# Nanobody replacements against a Veillonella N-acetyltransferase

The target was an N-acetyltransferase from Veillonella sp.

Target sequence: MLDLIITVHDEANVGEIHAYTQDNVLAGRITYVKNDAHHITIEHTYVEEAFNGQGVGGQLVKAAIEYCEANNIKITPVCPYVVHYFEKHADEVASVLYK

Starting nanobody, numbered sequentially along the chain: QVQLQESGGGLVQAGGSLRLSCAASGRTSRSAAMGWFRQAPGKEREFVTAINWIGGSTNYADSVKGRFTISRDNAKNTAYLQMNSLKPEDTAVYYCAGSFLLSPTQAELFTYWGQGTQVTVSS

Predicted complex (target, then binder):
């Protein structure tokens, strides 16, 4: 399992969640748009090819859930990876799923 | 769930030193920054210092600059706070905290919190 450092880069209308190795190499990222102060839409998930199959995508989604829970933000998944994750882990994501 | 555990608090005479540790566990990934806040009785929790896990950048409250040093051990997923030249006004419960932001200084920007460790500086 990769030891990843997760950063959130939240701006006025958009944001990203990045995963870095301890050597400061970008392993993956999630991009989102901010529908309002309490709602984001996750549009894309990118995992660098060298890090495929090492749990980067799952760690990014878990971090997004934790960040959103802490900030009272709901998520609309659009990115196919995140849509699949939400379908497969319905109980875990119930707290943040936008209705 | 990320868990933060502080250690190293205690009683020390003014002018003395203590080293606090904050170990993070419970998840395979970690937040971007780890830092320390403190709260004296009857006062609001105040920022002490933070270190960024990516670049190693540090930030210190003015009241502790030159006396306190934050550092990290990435292999142990641990941050340290070296507190030198301690003063009675440093007496507080010290809390470790973690944030997904790169340069957080306000408590509401921190996602994870430890339970705190008491530091008491006697004159």
């Amino acid at each position: 399992m990769l030891d990843l450092i997760i950063t959130v880069h939240d701006e006025a209308n958009v944001g990203e969640i990045h995963a870095y190795t301890q050597d400061n190499v970008l392993a993956g990222r999630i991009t989102y748009v901010k529908n309002d102060a309490h709602h984001i839409t996750i549009e894309h998930t990118y995992v660098e090819e060298a890090f495929n199959g090492q749990g980067v995508g799952g760690q990014l989604v878990k971090a997004a859930i934790e960040y959103c829970e802490a900030n009272n933000i709901k998520i609309t998944p659009v990115c196919p990876y995140v849509v699949h994750y939400f379908e497969k882990h319905a109980d875990e994501v119930a707290s943040v799923l936008y209705k | 769930q990320v868990q933060l555990q502080e250690s190293g608090g205690g009683l020390v005479q003014a002018g003395g030193s203590l080293r606090l540790s904050c170990a993070a566990s419970g998840r395979t990934s970690r937040s971007a920054a780890m830092g320390w806040f403190r709260q004296a009785p009857g006062k609001e929790r105040e920022f002490v210092t933070a270190i960024n896990w990516i670049g190693g950048s540090t930030n210190y409250a003015d009241s502790v600059k030159g006396r306190f040093t934050i550092s990290r051990d990435n292999a142990k997923n641990t941050a340290y706070l070296q507190m030198n030249s301690l003063k009675p006004e440093d007496t507080a419960v010290y809390y470790c905290a973690g944030s997904f932001l790169l340069s957080p200084t306000q408590a509401e920007l921190f996602t994870y919190w430890g339970q705190g460790t008491q530091v008491t500086v006697s004159s």

All structures and binding effects described here were predicted by computation rather than measured in the laboratory.

## Ser31→Leu + Ala32→Ile

This CDR1 mutant was computed to be unfavorable relative to the starting design, which remained the reference. Binder Ser31 had only grazed target Ile5 and Ile6, whereas Ala32 had formed a backbone hydrogen bond with target Ile6 and rested against Thr7. The mutant could not be placed reliably, possibly because added bulk disturbed this backbone pairing.

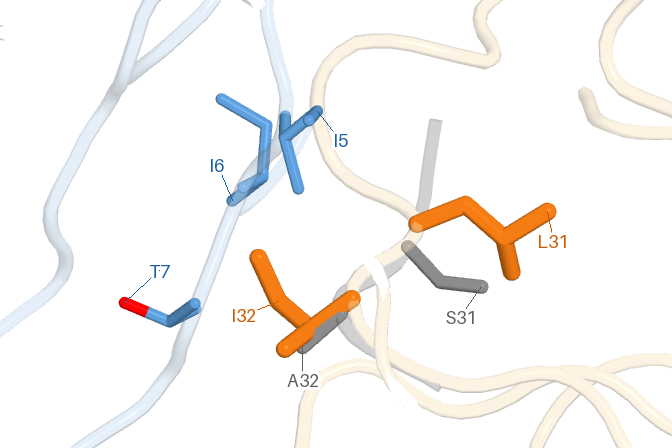
Ser31→Leu + Ala32→Ile overlaid on the reference pose near target Ile5, Ile6 and Thr7, with old side chains gray, new ones orange and target residues blue. Throughout, dashed lines are the polar contacts of just the one model drawn; only those that persist from model to model count as bonds in the text.

## Trp53→Arg + Leu102→Asp

These replacements were computed to be unfavorable. In the reference, CDR2 Trp53 lay against target Ile5, and CDR3 Leu102 against target Thr7 and His9. Both hydrophobic side chains became charged, and no dependable binding mode emerged. Their separate effects could not be distinguished.

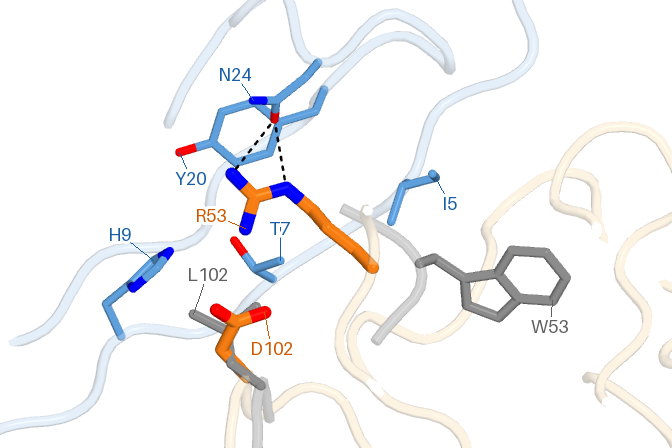
Trp53→Arg + Leu102→Asp with target Ile5, Thr7 and His9.

## Phe100→Asp + Leu101→Ser

The computed effect of this CDR3 pair was unfavorable. Binder Phe100 had nestled among target Ile6, Val8, Ala63, Glu66 and Tyr67 and paired with the Val8 backbone, while Leu101 also covered Val8. Small polar residues probably suited this largely hydrophobic patch poorly, and the mutant's pose was uncertain.

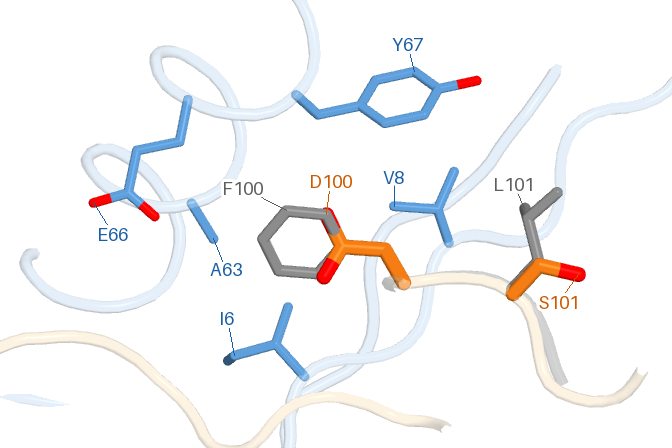
Phe100→Asp + Leu101→Ser overlaid on the reference pose near target Ile6, Val8, Glu66 and Tyr67.

## Ala32→Ile

On its own, Ala32→Ile was also computed to be unfavorable, again without a reliable pose. It could therefore have accounted for the earlier result with Ser31→Leu. Because binder residue 32 paired with the target strand at Ile6, there may have been too little room beside target Thr7 for a branched side chain.

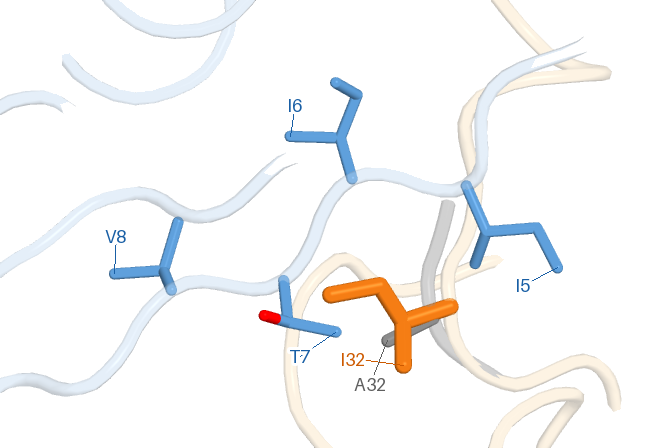
Ala32→Ile overlaid on the reference pose beside target Ile5 through Val8.

## Thr28→Leu

This CDR1 replacement was computed to be unfavorable. Binder Thr28 had touched target Met1 and hydrogen-bonded to Gln59. Leucine is larger and has no hydroxyl, so a poorer fit at this partly polar site may explain why no convincing complex was obtained.

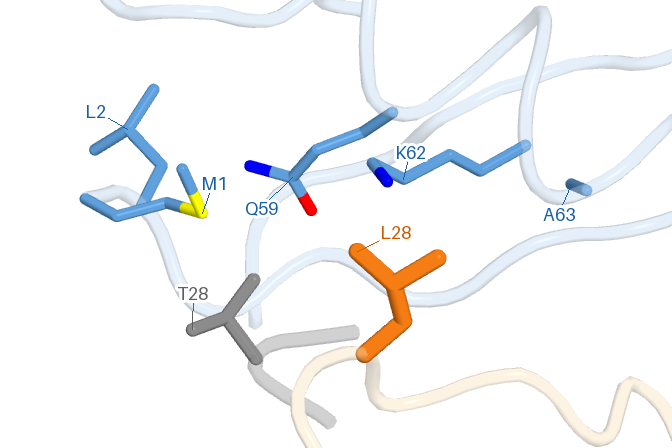
Thr28→Leu with target Met1, Gln59 and Lys62.

## Trp53→Arg + Leu102→Asp + Leu109→Asp

Together, these replacements were computed to be unfavorable. Binder Leu109 in CDR3 had made no persistent contact with the target. Changing it did not rescue the other two replacements, which again removed the side chains covering target Ile5, Thr7 and His9 and left the pose unresolved.

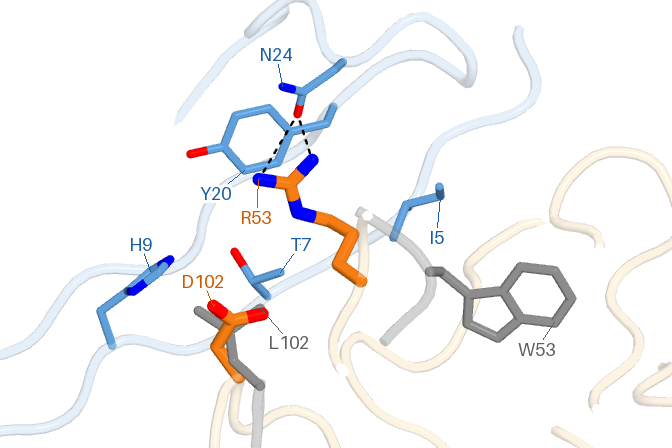
Trp53→Arg + Leu102→Asp from this mutant, with target Ile5, Thr7 and His9.

## Phe100→Tyr + Leu101→Phe

This mutant was computed to be favorable and became the reference. Binder Tyr100 kept the packing on target Ile6, Val8 and Tyr67 and the backbone bond to Val8. It no longer packed on Ala63 or Glu66, but hydrogen-bonded to Glu66. Binder Phe101 retained target Val8 and extended to Asp10. A ring bearing a hydroxyl plausibly suited a hydrophobic patch with an acidic rim, although either replacement could have supplied the gain.

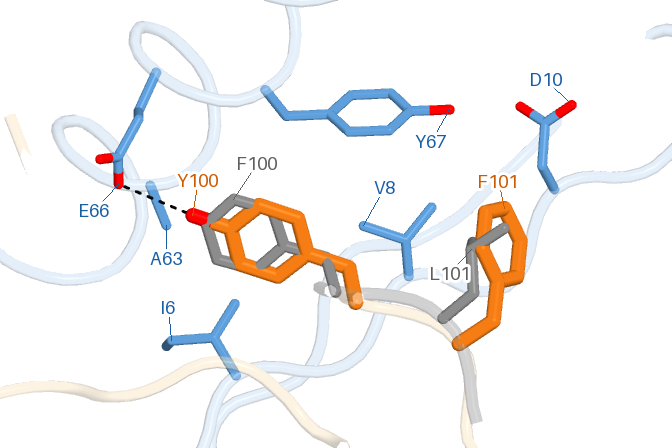
Phe100→Tyr + Leu101→Phe with target Ile6, Val8, Asp10, Glu66 and Tyr67.

## Ser29→Gly + Tyr100→Val + Tyr112→Trp

The combination was computed to be strongly unfavorable. Binder Ser29 had rested on target Leu4 and Ile6, and both binder tyrosines had hydrogen-bonded to target Glu66. The mutant lacked all three hydroxyls as well as the ring at position 100. Any of these losses could have contributed to the absence of a credible pose.

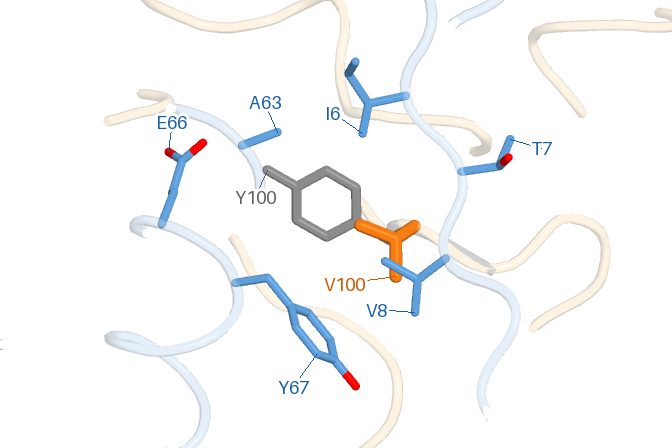
Tyr100→Val from this mutant, overlaid on the reference pose near target Ile6, Val8, Glu66 and Tyr67.

## Arg27→Tyr + Ser31→Phe + Trp53→Phe

These replacements were computed to be favorable and were carried into the reference. Binder Tyr27 gave up the arginine's salt bridge with target Glu66 and found no lasting partner. Phe31, like serine, only brushed target Ile5 and Ile6, and Phe53 lay more loosely against Ile5 than tryptophan had, also grazing Asn24. Elsewhere, binder Arg30 gained packing on target Asp3 and Gln22, while Ser29 lost Leu4. The contacts did not readily explain the gain, but the salt bridge was evidently dispensable in this combination.

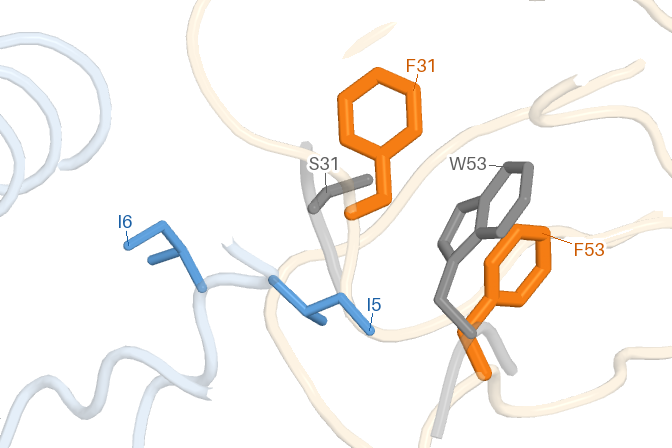
Trp53→Phe + Ser31→Phe from this mutant, with target Ile5 and Ile6.

## Ala32→Ser + Tyr100→Asp

A large unfavorable effect was computed for this pair, which yielded no trustworthy pose. Both binder positions had paired with the target strand, at Ile6 and Val8 respectively. Serine added little bulk, whereas aspartate removed the ring and would have brought a negative charge near target Glu66. Position 100 thus seemed the likelier cause, though it was not isolated.

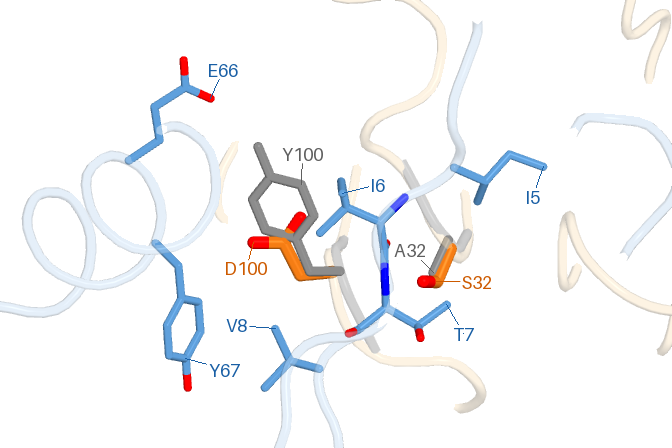
Tyr100→Asp + Ala32→Ser overlaid on the reference pose near target Ile6, Thr7, Val8 and Glu66.

## Phe31→Trp + Tyr100→Ser + Leu102→Phe

This mutant was likewise computed to be strongly unfavorable. Binder Phe31 had been peripheral, and Leu102 had lain against target Thr7. Serine kept a hydroxyl at position 100 but was presumably too short to cover target Ile6, Val8 and Tyr67. Even with larger rings at the other two positions, no reliable complex was found.

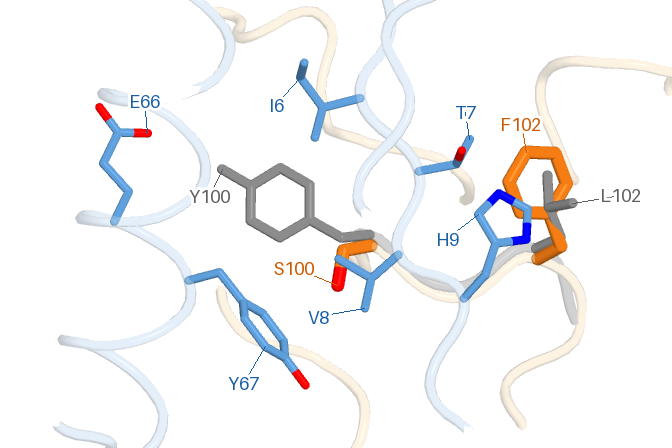
Tyr100→Ser + Leu102→Phe from this mutant, overlaid on the reference pose near target Thr7, Val8, Glu66 and Tyr67.

## Phe31→Thr

This single replacement was computed to be favorable, and the reference was updated. Binder Thr31 touched target Ile5 and Ile6 as lightly as phenylalanine had. However, binder Thr28 gained packing on target Gln59, and Phe53 settled against Ile5. The benefit may have been indirect, with threonine, which favors extended backbones, helping the neighboring residues into place.

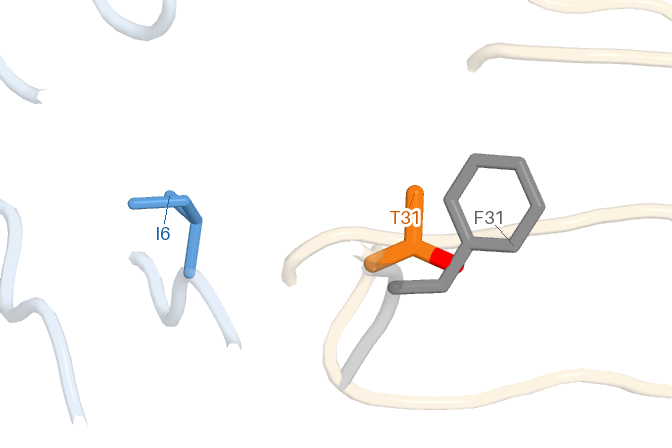
Phe31→Thr beside target Ile6.

## Arg30→Asn + Tyr100→Glu

The pair was computed to be markedly unfavorable and could not be positioned with confidence. Binder Arg30 had formed a salt bridge with target Asp3, backbone bonds with Leu4 and Ile6, packing on Ile5 and Gln22, and a hydrogen bond to Gln22. Asparagine lacked its charge and reach, while glutamate replaced the ring next to target Glu66 with a like charge. Both ends of the strand pairing were probably compromised.

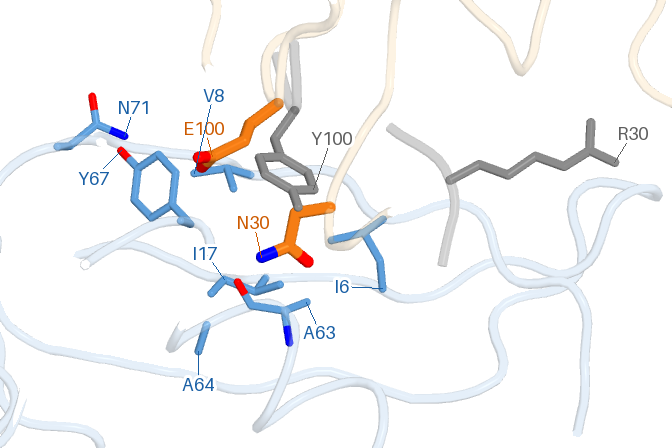
Arg30→Asn + Tyr100→Glu overlaid on the reference pose, with target Ile6, Val8, Ala63 and Tyr67.

## Phe53→Trp + Phe101→Leu

Restoring these two starting residues was computed to be strongly unfavorable. Binder Phe53 had covered target Ile5, and Phe101 had by now spanned target Val8, Asp10 and Tyr67. The mutant had no dependable pose. Leucine may have covered less of that surface, but both residues had been accommodated in the starting design, suggesting a dependence on the surrounding sequence.

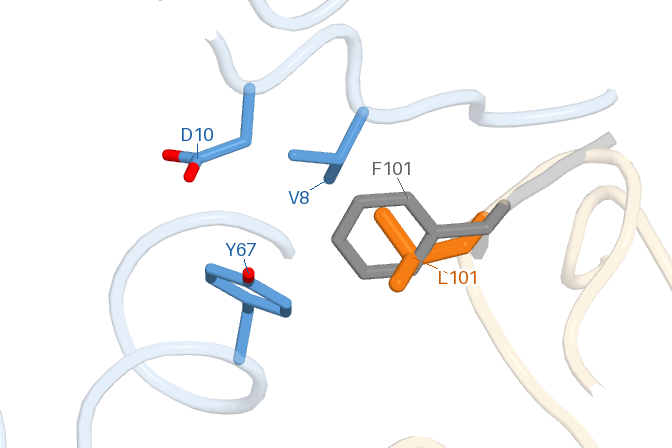
Phe101→Leu from this mutant, with target Val8, Asp10 and Tyr67.

## Arg30→Ile + Ile54→Phe

These replacements were computed to be highly unfavorable. Binder Ile30 preserved the backbone bonds to target Leu4 and Ile6 and the packing on Ile5, but lost the Asp3 salt bridge and the Gln22 contacts. In CDR2, Phe54 kept target Ile5 and Tyr20 and added Asn24, while Phe53 reached Gln22. The extra packing apparently did not make up for the arginine's polar interactions, although Phe54 may have carried its own cost.

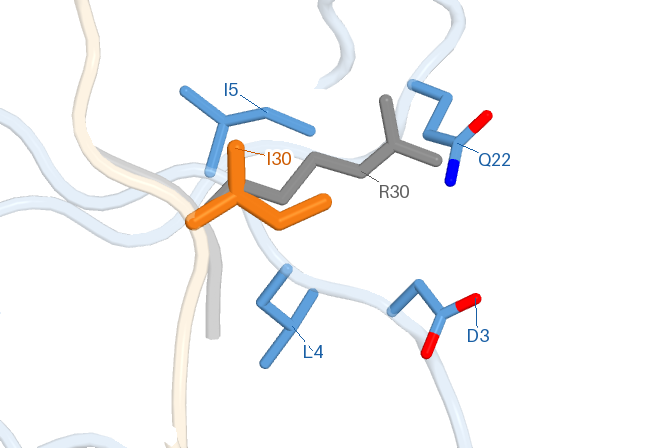
Arg30→Ile from this mutant, with target Asp3, Leu4, Ile5 and Gln22.

## Ser29→Ala + Leu102→Arg

The outcome for this mutant was computed to be unfavorable. Binder Ala29 still lay against target Leu4 and Ile6 but lost serine's hydrogen bond to Gln59. Arg102 only skimmed target Thr7 and Tyr20, where leucine had packed on Thr7. Binder Phe53 and Phe101 also lost their packing on target Ile5 and Tyr67, respectively. These losses seemed to outweigh new hydrogen bonds from binder Thr28 to target Glu66 and binder Asn74 to target Gln22, and packing of binder Ile54 on target Asn24.

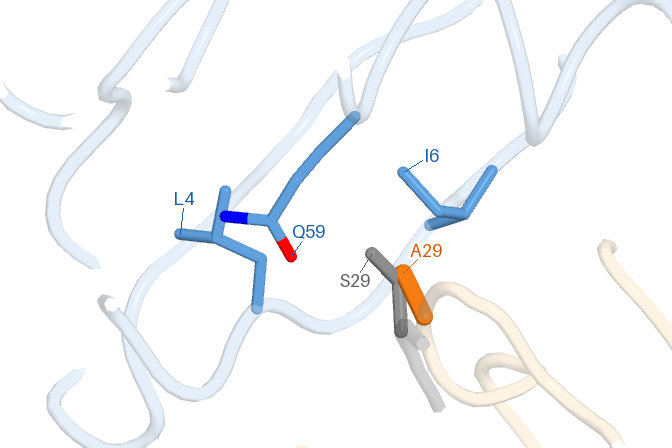
Ser29→Ala from this mutant, with target Leu4, Ile6 and Gln59.

## Tyr27→Arg + Phe53→Trp + Phe101→Ser

This set was computed to be strongly unfavorable. Binder Arg27 approached target Glu66 without restoring the salt bridge, and Trp53 packed on Ile5 as phenylalanine had. Ser101 lost the hold on target Val8, Asp10 and Tyr67, and binder Tyr100 lost its hydrogen bond to Glu66. Binder Thr28 also stopped packing on target Gln59, while Ile54 and Asn74 gained contacts with target Asn24 and Gln22. Removal of the ring at position 101 was the most plausible cause, though not a proven one.

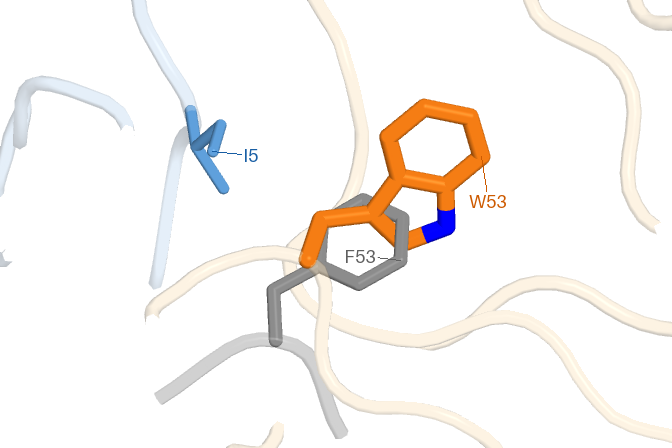
Phe53→Trp from this mutant, beside target Ile5.

## Phe101→Tyr + Thr111→Ala

These CDR3 replacements were computed to be very unfavorable and left the binding mode uncertain. Tyrosine added a hydroxyl to the binder ring lying on target Val8, Asp10 and Tyr67, and alanine shortened a side chain that had rested on target Ala70. Either a poorly accommodated hydroxyl or lost packing on the target helix could have been responsible.

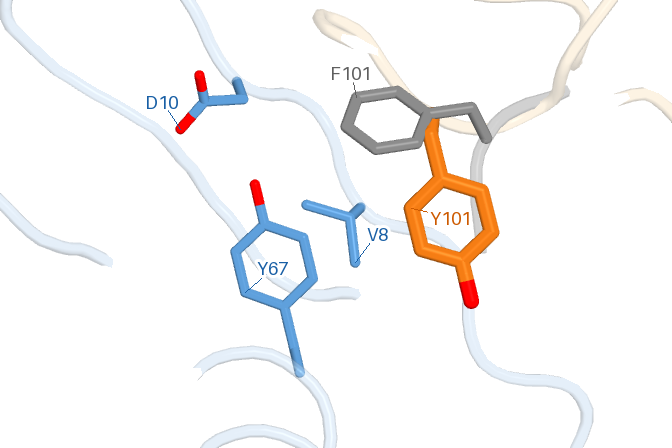
Phe101→Tyr from this mutant, with target Val8, Asp10 and Tyr67.

## Ile54→Leu + Leu102→Glu

This mutant was computed to be favorable and became the reference. Binder Leu54 retained target Ile5 and Tyr20 and added Asn24, and Glu102 packed on target Thr7 as leucine had. Glutamate's methylene groups may have preserved that contact while leaving its charge exposed. Contact with Asn24 had also appeared in unfavorable mutants, so it did not by itself explain the gain, and neither replacement was tested alone.

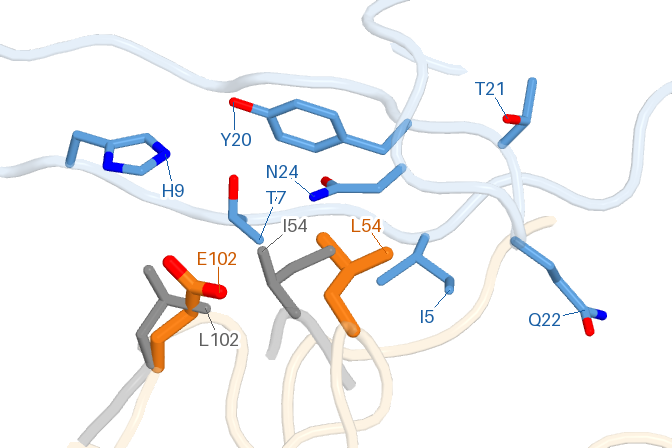
Ile54→Leu + Leu102→Glu with target Ile5, Thr7, Tyr20 and Asn24.

## The final design and the target's preferences

The best design carried Arg27→Tyr + Ser31→Thr + Trp53→Phe + Ile54→Leu + Phe100→Tyr + Leu101→Phe + Leu102→Glu. It was computed to be far more favorable than the start, and its interface was predicted with confidence.

Final sequence: QVQLQESGGGLVQAGGSLRLSCAASGYTSRTAAMGWFRQAPGKEREFVTAINFLGGSTNYADSVKGRFTISRDNAKNTAYLQMNSLKPEDTAVYYCAGSYFESPTQAELFTYWGQGTQVTVSS

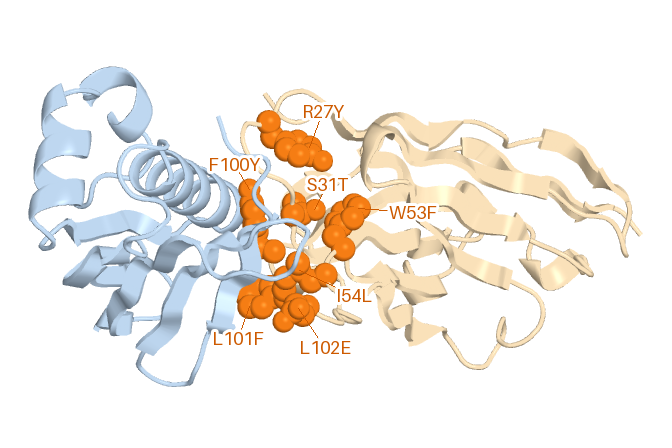
The final complex, with the target pale blue, the binder pale orange and side chains that differ from the start as orange spheres.

The predictions favored a binder that paired its backbone with the target's N-terminal segment, through Arg30 and Ala32 at target Leu4 and Ile6 and through Tyr100 at target Val8. Binder position 100 appeared to need an aromatic ring over target Ile6, Val8 and Tyr67, with tyrosine also hydrogen-bonding to Glu66. Phenylalanine at binder position 101 extended that cover, and Phe53 and Leu54 supplied hydrophobic packing on target Ile5, with Leu54 also reaching Tyr20.

Around this core, the favored binder kept Arg30 opposite target Asp3, Ser29 bonded to target Gln59, Tyr112 bonded to target Glu66, and Thr111 against target Ala70. Small side chains suited binder positions 28, 31 and 32. Position 102 accepted leucine or glutamate against target Thr7, and position 27 did not require a salt bridge.

The clearest replacements to avoid, according to the predictions, were Ala32→Ile and Thr28→Leu, each unfavorable alone. Every mutant that lost the ring at binder position 100, replaced Arg30, placed serine at 101 or restored tryptophan at 53 was also computed to be unfavorable, although those replacements were always accompanied by others.